# Mutational analysis of an antibody Fv designed against a GPW/gp25 family protein

The target is a GPW/gp25 family protein from Kordiimonadales: MVTLEEDIVQSLIILLGTTPGERPMRPDYGCDLHRYLFEELDDSLCRYLRNLIQIAINRYEPRIDLNSVEYRADTAIGLIEFDIVYSVRTTSKVGNIVYPLYLEGGQPA

The starting Fv, numbered sequentially along each chain, is: VH: QVQLQQSGAELARPGASVKLSCKASGYTFTGYIIQWLKQRPGQGLEWIGAIIPGNGKTKFTQKFKDKATLTADKSSTTAYMQLSSLASEDSAVYYCARTHIYLLDLLYWGQGTTLTVSS VL: QAVVTQESALTTSPGETVTLTCRSSTGAGFFSRRTNWVQEKPDHLFTGLIGGAFSRFPGVPARFSGSLIGDKAALIITGAQTEDEAIYFCALIGLFRAVFGGGTKLTVL

The predicted pose of the binder on its target:
Amino acid sequence: MVTLEEDIVQSLIILLGTTPGERPMRPDYGCDLHRYLFEELDDSLCRYLRNLIQIAINRYEPRIDLNSVEYRADTAIGLIEFDIVYSVRTTSKVGNIVYPLYLEGGQPA
Amino acid sequence: QVQLQQSGAELARPGASVKLSCKASGYTFTGYIIQWLKQRPGQGLEWIGAIIPGNGKTKFTQKFKDKATLTADKSSTTAYMQLSSLASEDSAVYYCARTHIYLLDLLYWGQGTTLTVSS
Amino acid sequence: QAVVTQESALTTSPGETVTLTCRSSTGAGFFSRRTNWVQEKPDHLFTGLIGGAFSRFPGVPARFSGSLIGDKAALIITGAQTEDEAIYFCALIGLFRAVFGGGTKLTVL
């Protein structure tokens, strides 16, 4: 049995991992994070991707109020961790997930 | 039922190497992170490093990057930590623990493996 | 390197409410929402209690709760019981980072 909280976590993971256009019935669904996999990792890119995440969640996960999206970058391995904090509207419970994004293009050899 | 079963106690001499194991069961091994920790007698927990068995990525604290090597075998659902160039300060209890990649919950722990390094 | 500070020891009585605290040397921020609380009972028996600073793990008694108070994470035991005598660690957990406090020994007399 999947609880409401577990279902929301699964929904967020699917949303952030889906490229817009992959869902024929919902072509705008998703978050275009993978478009930037070959970009150089810097703070400007991190802020832009955070904004994409905020927009996607606010648009496609109506069961929550999004409280914050913070990030931390590890440029040595090309990793951005997004800490996503939210409140479940029906229960007022606070939830959070960390969404990792590995970039392929910005790392020194 | 999630379980982390660690290998038995080890006795080693200074300068030797040892390989500790952590057998995972009751969950999808590649979907979680395996954390490794050290506890010396009368001291708190010290984080050594972590491995994501699904992609093999690892990271260590600076203190342990030349001391520890982390690997994982997906077919046996077993994570390994090799400690090299053993010294008396490496005598400790070593734990593996599991965290969910997205939730980072530190709920399930192995029972620990005691390592004694004696001259 | 972040240092996590906890009380070294606390004493309480059965039925009392006790609060254990956890503070990072870097203060409040990104990692405070990733606080885990872990219990060590005799013979090195470790189990998690709280994740994401607030979320009680399945099977953990309801008397345990987590919160953030100012720049600290807190573990609150409402109505302590004698079996709660243990060492409690807080940990700030990231994907590839973990920092543990020194542990608080709780005595229940």

All structures and binding outcomes described here are computational predictions, not measurements.

## 1. Light-chain G29→A/L95→W

Consider light-chain G29→A/L95→W, which is predicted to worsen binding. In the starting baseline, G29 only grazes target E70, whereas L95 rests against target L79, P100 and Y102 and hydrogen-bonds through its backbone to target E81. The variant has no reliable pose. Tryptophan may be too bulky here, although neither mutation is tested alone.

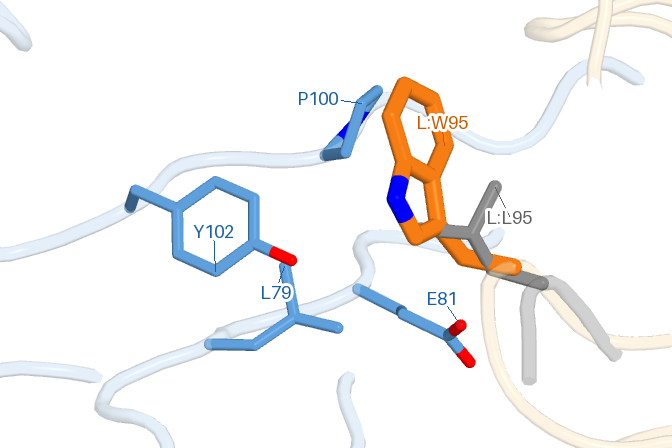
Light-chain L95→W beside target L79, E81, P100 and Y102, with the old side chain gray, the new one orange and target residues blue. Each close-up shows one of several predicted models, with close polar atoms joined by dashes; only those that persist from model to model count as bonds in the text.

## 2. Light-chain R33→W/F96→H

Following light-chain R33→W/F96→H, the Fv is expected to bind more weakly. R33 originally lies against target V85, and F96 brushes target E81 and Y102. The variant cannot be placed with confidence, and these modest contacts do not explain the loss.

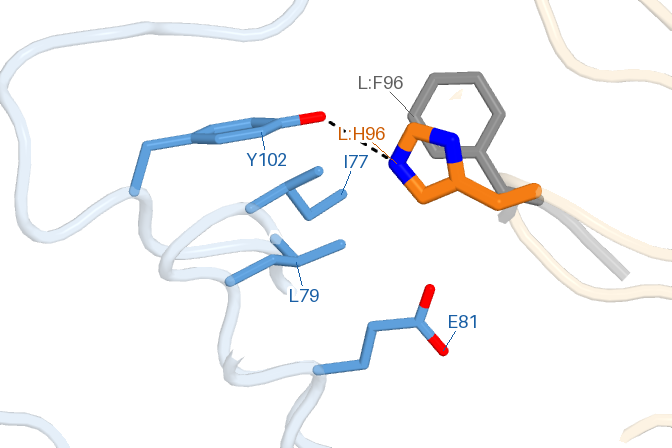
Light-chain F96→H near target I77, L79, E81 and Y102.

## 3. Light-chain R34→G/G94→R

Here light-chain R34→G/G94→R lowers predicted binding. Baseline R34 forms salt bridges with target E81 and D83 and touches target V98, while G94 just reaches target E81. No dependable complex emerges, suggesting that an arginine at position 94 cannot stand in for the one removed.

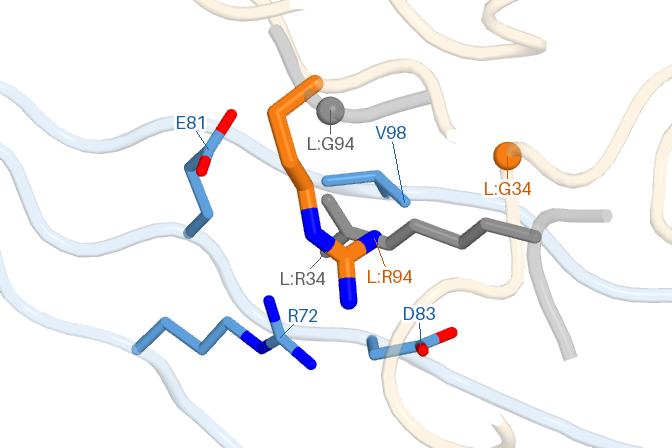
Light-chain R34→G/G94→R with target R72, E81, D83 and V98.

## 4. Light-chain R34→S/R97→Q

Against the baseline, light-chain R34→S/R97→Q is computed to be worse. Glutamine removes a positive charge close to target R72, which should ease repulsion, but serine cannot reproduce the salt bridges to target E81 and D83. That loss plausibly dominates, though the new pose is uncertain.

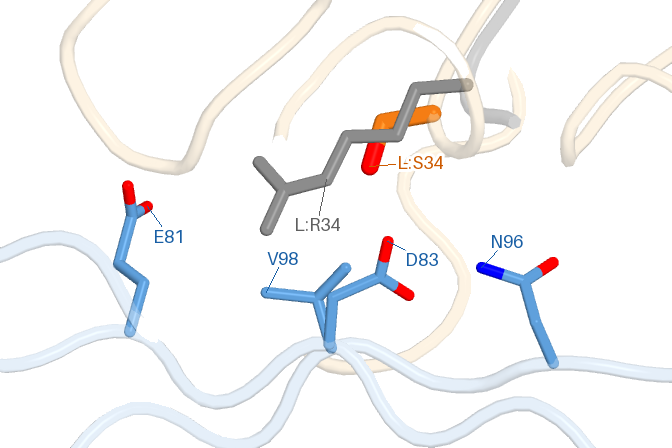
Light-chain R34→S with target E81, D83, N96 and V98.

## 5. Light-chain L95→T/R97→L

The light-chain L95→T/R97→L variant's modelled grip is tighter than before. Threonine gives up leucine's packing on target L79, P100 and Y102, but keeps the backbone hydrogen bond to target E81 and adds another through its hydroxyl. L97 only skims target R72, where arginine pressed against a like charge. Either the new bond or reduced repulsion could account for the gain. This variant becomes the baseline.

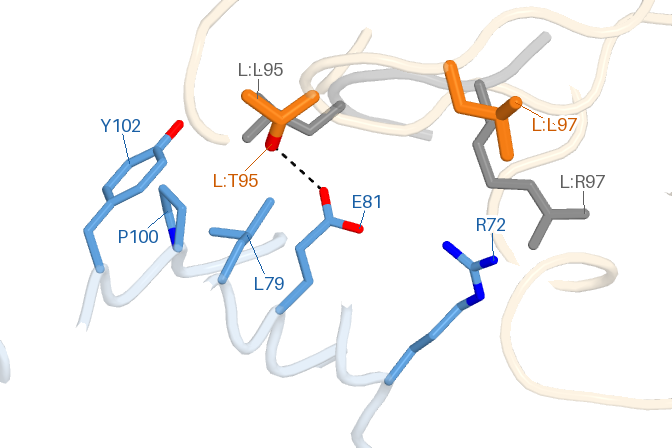
Light-chain L95→T/R97→L among target R72, L79, E81, P100 and Y102.

## 6. Heavy-chain L103→E/light-chain R33→K

Consider heavy-chain L103→E/light-chain R33→K, which is predicted to worsen binding greatly. The leucine covers target V9 and the arginine meets target V85; with both replaced, no convincing pose is found. Placing a carboxylate against a nonpolar helix residue seems costlier than exchanging two basic side chains, but the effects are not separated.

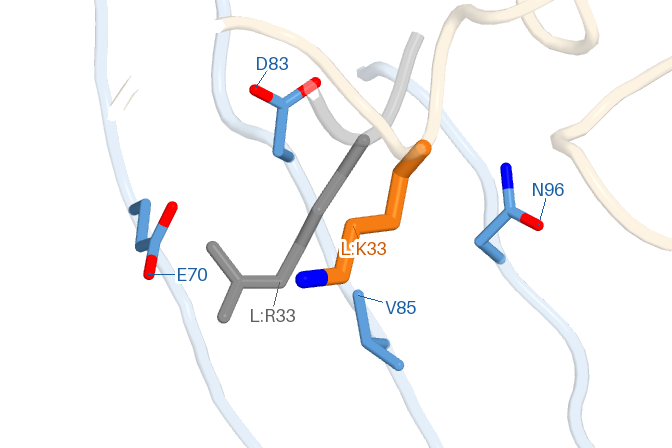
Light-chain R33→K near target E70, D83, V85 and N96.

## 7. Heavy-chain L104→M/light-chain G52→N

Following heavy-chain L104→M/light-chain G52→N, the Fv is expected to bind about as strongly as before. Methionine preserves leucine's contact with target V98, and asparagine settles against target N96, which glycine scarcely reached. Light-chain R34 gains a hydrogen bond to target N96 but loses its salt bridge with target E81. These changes may cancel, and the baseline stands.

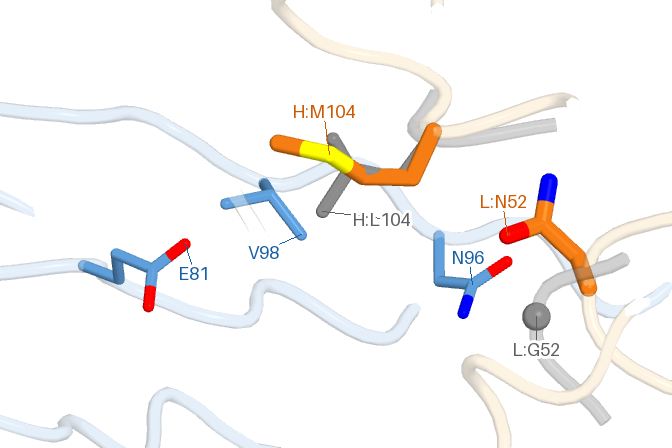
Heavy-chain L104→M/light-chain G52→N with target E81, N96 and V98.

## 8. Light-chain R34→S/G94→P

Here light-chain R34→S/G94→P sharply lowers predicted binding. In the current baseline, R34 pairs with target E81 and leans on target V98, while G94 lightly touches target E81. The variant's pose is unresolved. Serine forfeits the charge pairing, and proline may distort the loop beside light-chain T95.

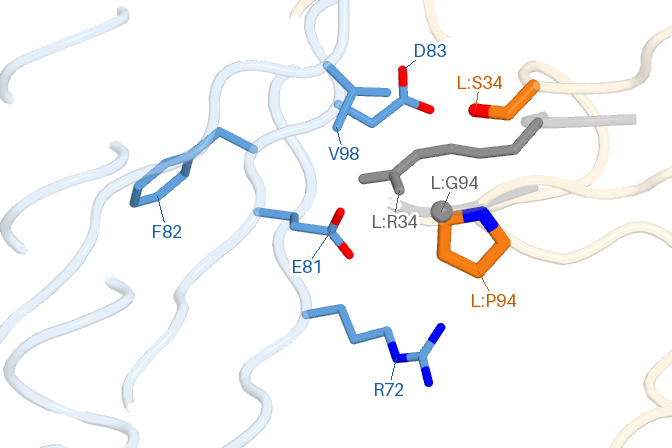
Light-chain R34→S/G94→P with target R72, E81, F82, D83 and V98.

## 9. Heavy-chain I101→A/light-chain R33→E

Relative to the baseline, heavy-chain I101→A/light-chain R33→E is computed to be far worse. The isoleucine contacts target P100 and the arginine target V85, and no trustworthy pose survives their replacement. Alanine offers less nonpolar surface, while glutamate may be repelled by nearby target E70 and D83.

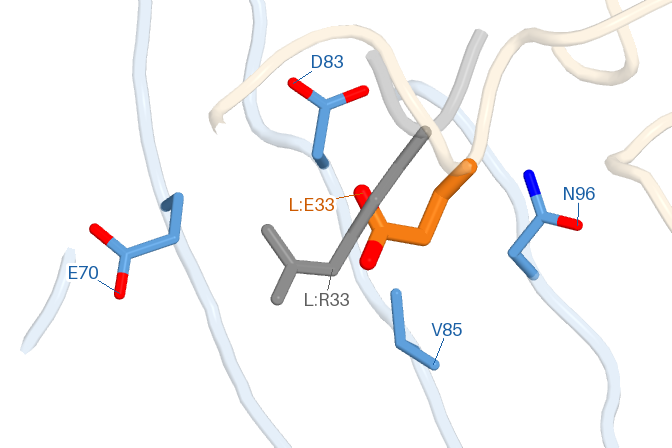
Light-chain R33→E near target E70, D83, V85 and N96.

## 10. Heavy-chain T99→I/L104→P

The heavy-chain T99→I/L104→P variant's modelled grip is looser than before. Position 99 makes no persistent target contact in either form, proline still meets target V98, and light-chain F96 gains contact with target L79. The contacts do not explain the decline; strain within CDR-H3 is one possibility.

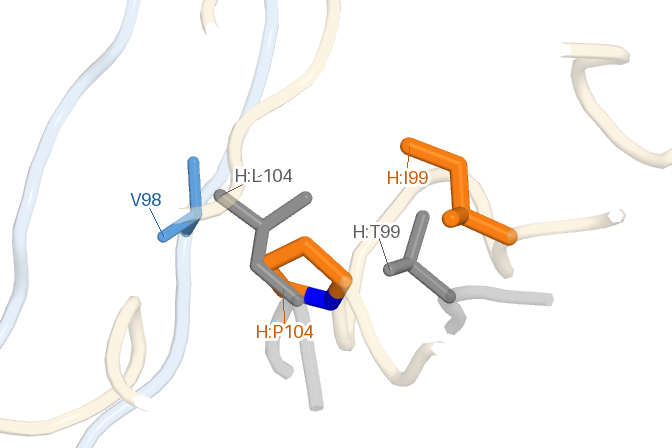
Heavy-chain T99→I/L104→P with target V98.

## 11. Heavy-chain L103→D/light-chain T95→H

Consider heavy-chain L103→D/light-chain T95→H, which is predicted to weaken binding severely. An acid again replaces the leucine on target V9, and a bulkier ring replaces the threonine that hydrogen-bonds to target E81. Either mismatch could be responsible, and there is no reliable structure to distinguish them.

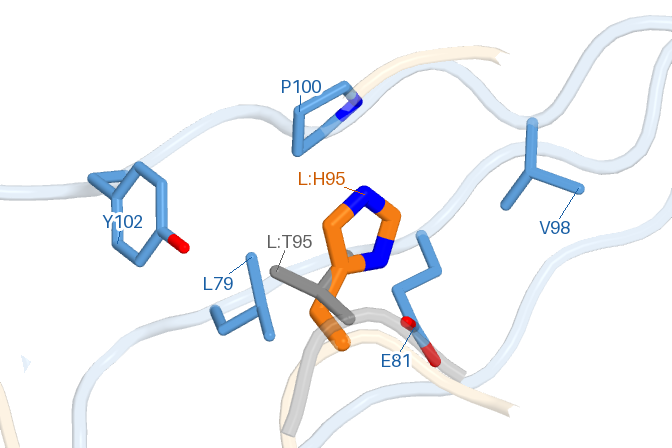
Light-chain T95→H among target L79, E81, V98, P100 and Y102.

## 12. Heavy-chain K57→V/Y102→W

Following heavy-chain K57→V/Y102→W, weaker binding is expected. K57 normally lies against target Y102. Heavy-chain Y102 nestles among target I13, Y99 and P100 and shares a backbone-to-backbone hydrogen bond with target V98. The variant cannot be positioned securely. A larger indole might disturb that backbone pairing, although losing the lysine may also matter.

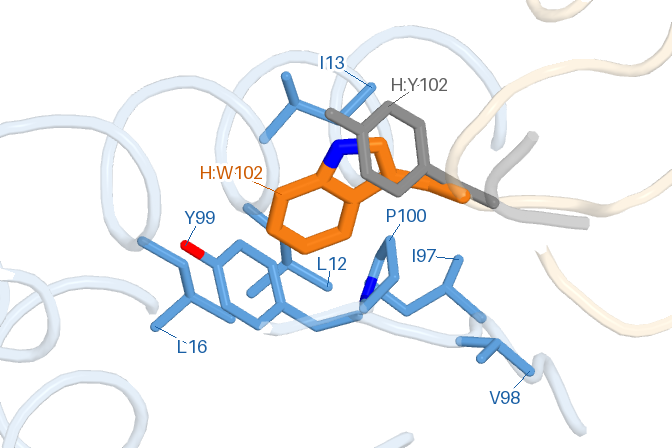
Heavy-chain Y102→W among target L12, I13, L16, V98, Y99 and P100.

## 13. Heavy-chain I52→V/light-chain F31→T

Here heavy-chain I52→V/light-chain F31→T raises predicted binding. Valine, like isoleucine, only grazes target Y102. Threonine trades phenylalanine's packing on target R72 for a hydrogen bond to target D83. Light-chain F96 gains contact with target L79, while light-chain R34 comes near the like charge of target R72. A small hydroxyl plausibly suits the acidic surface, though its contribution is not isolated. Both mutations enter the baseline.

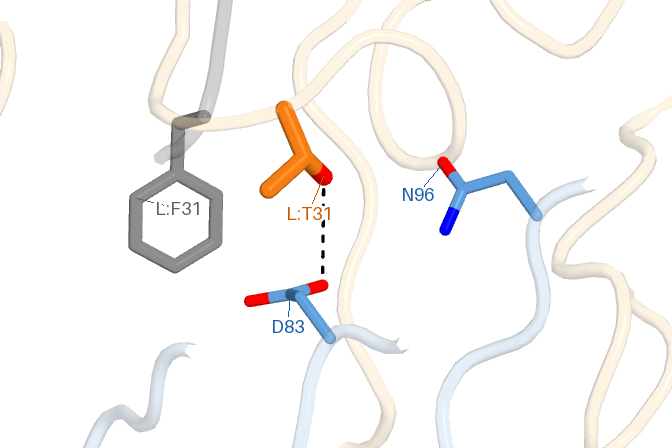
Light-chain F31→T with target D83 and N96, the old binder superimposed on the new pose.

## 14. Light-chain F30→R/R34→T

Compared with the baseline, light-chain F30→R/R34→T is computed to be worse. R30 keeps phenylalanine's contact with target R72, now between like charges, and forms a salt bridge with target D83. T34 loses arginine's bridges to target E81 and D83, hardly reaching the latter. Light-chain R33 exchanges packing on target N96 for a bridge to target E70, and heavy-chain I101 stops packing against target P100. The new charge pairs apparently fail to compensate.

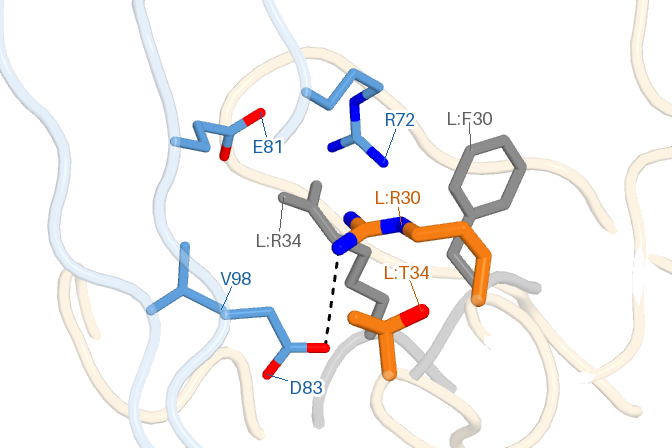
Light-chain F30→R/R34→T with target R72, E81, D83 and V98.

## 15. Heavy-chain I101→P/light-chain F96→L

The heavy-chain I101→P/light-chain F96→L variant's modelled grip is tighter than before. Proline only brushes target V98 and P100, where isoleucine rested on the latter, and leucine retains target I77 but relinquishes L79 and Y102. The gains lie elsewhere: heavy-chain V52 closes onto target Y102, heavy-chain K57 hydrogen-bonds to the backbone of target I77, and light-chain T95 presses against target E81. Smaller side chains or a stiffer loop may let these residues seat better. Both mutations are carried forward.

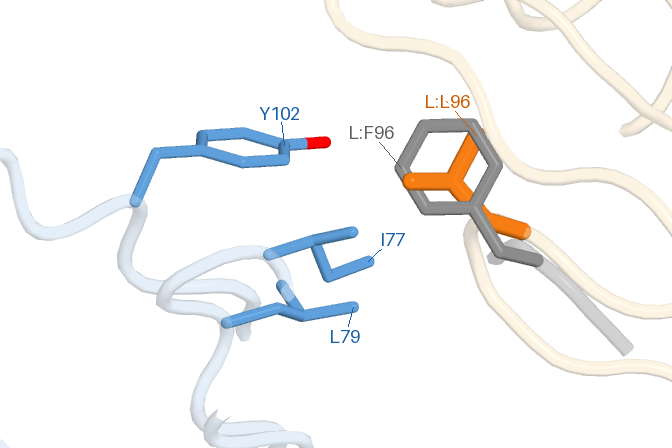
Light-chain F96→L near target I77, L79 and Y102.

## 16. Heavy-chain Y102→W/L104→I

Consider heavy-chain Y102→W/L104→I, which is predicted to make binding much worse. The tyrosine fits against target I13, Y99 and P100, and both original residues engage target V98. No credible pose remains. This second setback involving tryptophan suggests limited room, although isoleucine's branching may contribute.

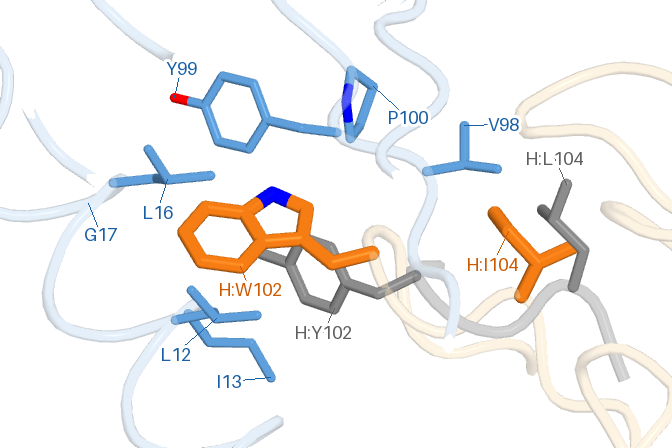
Heavy-chain Y102→W/L104→I among target L12, I13, L16, V98, Y99 and P100.

## The resulting design and the target's preferences

The best design is variant 15, which carries heavy-chain I52→V/I101→P and light-chain F31→T/L95→T/F96→L/R97→L. Its interface is modelled with confidence, and it is predicted to bind far better than the starting Fv.

Its sequence is: VH: QVQLQQSGAELARPGASVKLSCKASGYTFTGYIIQWLKQRPGQGLEWIGAIVPGNGKTKFTQKFKDKATLTADKSSTTAYMQLSSLASEDSAVYYCARTHPYLLDLLYWGQGTTLTVSS VL: QAVVTQESALTTSPGETVTLTCRSSTGAGFTSRRTNWVQEKPDHLFTGLIGGAFSRFPGVPARFSGSLIGDKAALIITGAQTEDEAIYFCALIGTLLAVFGGGTKLTVL

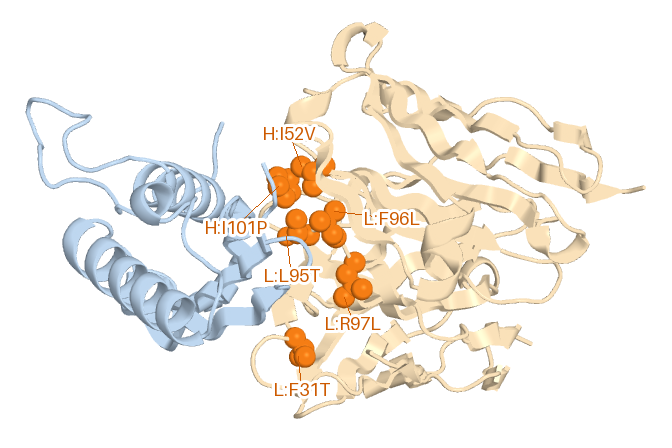
The final complex, with the target pale blue, the binder pale orange and side chains that differ from the start as orange spheres.

On the target's nonpolar surface, the predictions favor a closely fitting CDR-H3. Heavy-chain Y102 supplies an aromatic ring for target I13, Y99 and P100 and a backbone bond to target V98. Heavy-chain L103 and L104 cover target V9 and V98 respectively, with methionine apparently tolerated at 104. In CDR-H2, V52 and K57 meet target Y102, and K59 pairs with target D74.

Along the strand bearing target E81 and D83, the predictions favor a positive charge at light-chain R34 and small hydrogen-bonding side chains at light-chain 31 and 95. Leucine suits light-chain 96, against target I77, and light-chain 97, where it avoids a like charge near target R72. Light-chain R33 ends up lying along target N96, I97 and V98, hydrogen-bonded to the first.

Because the mutations come in pairs, individual preferences remain inferences. With that caveat, the predictions argue against replacing light-chain R33 or R34, placing large rings at light-chain 95, enlarging heavy-chain Y102 to tryptophan, or introducing an acid at heavy-chain 103.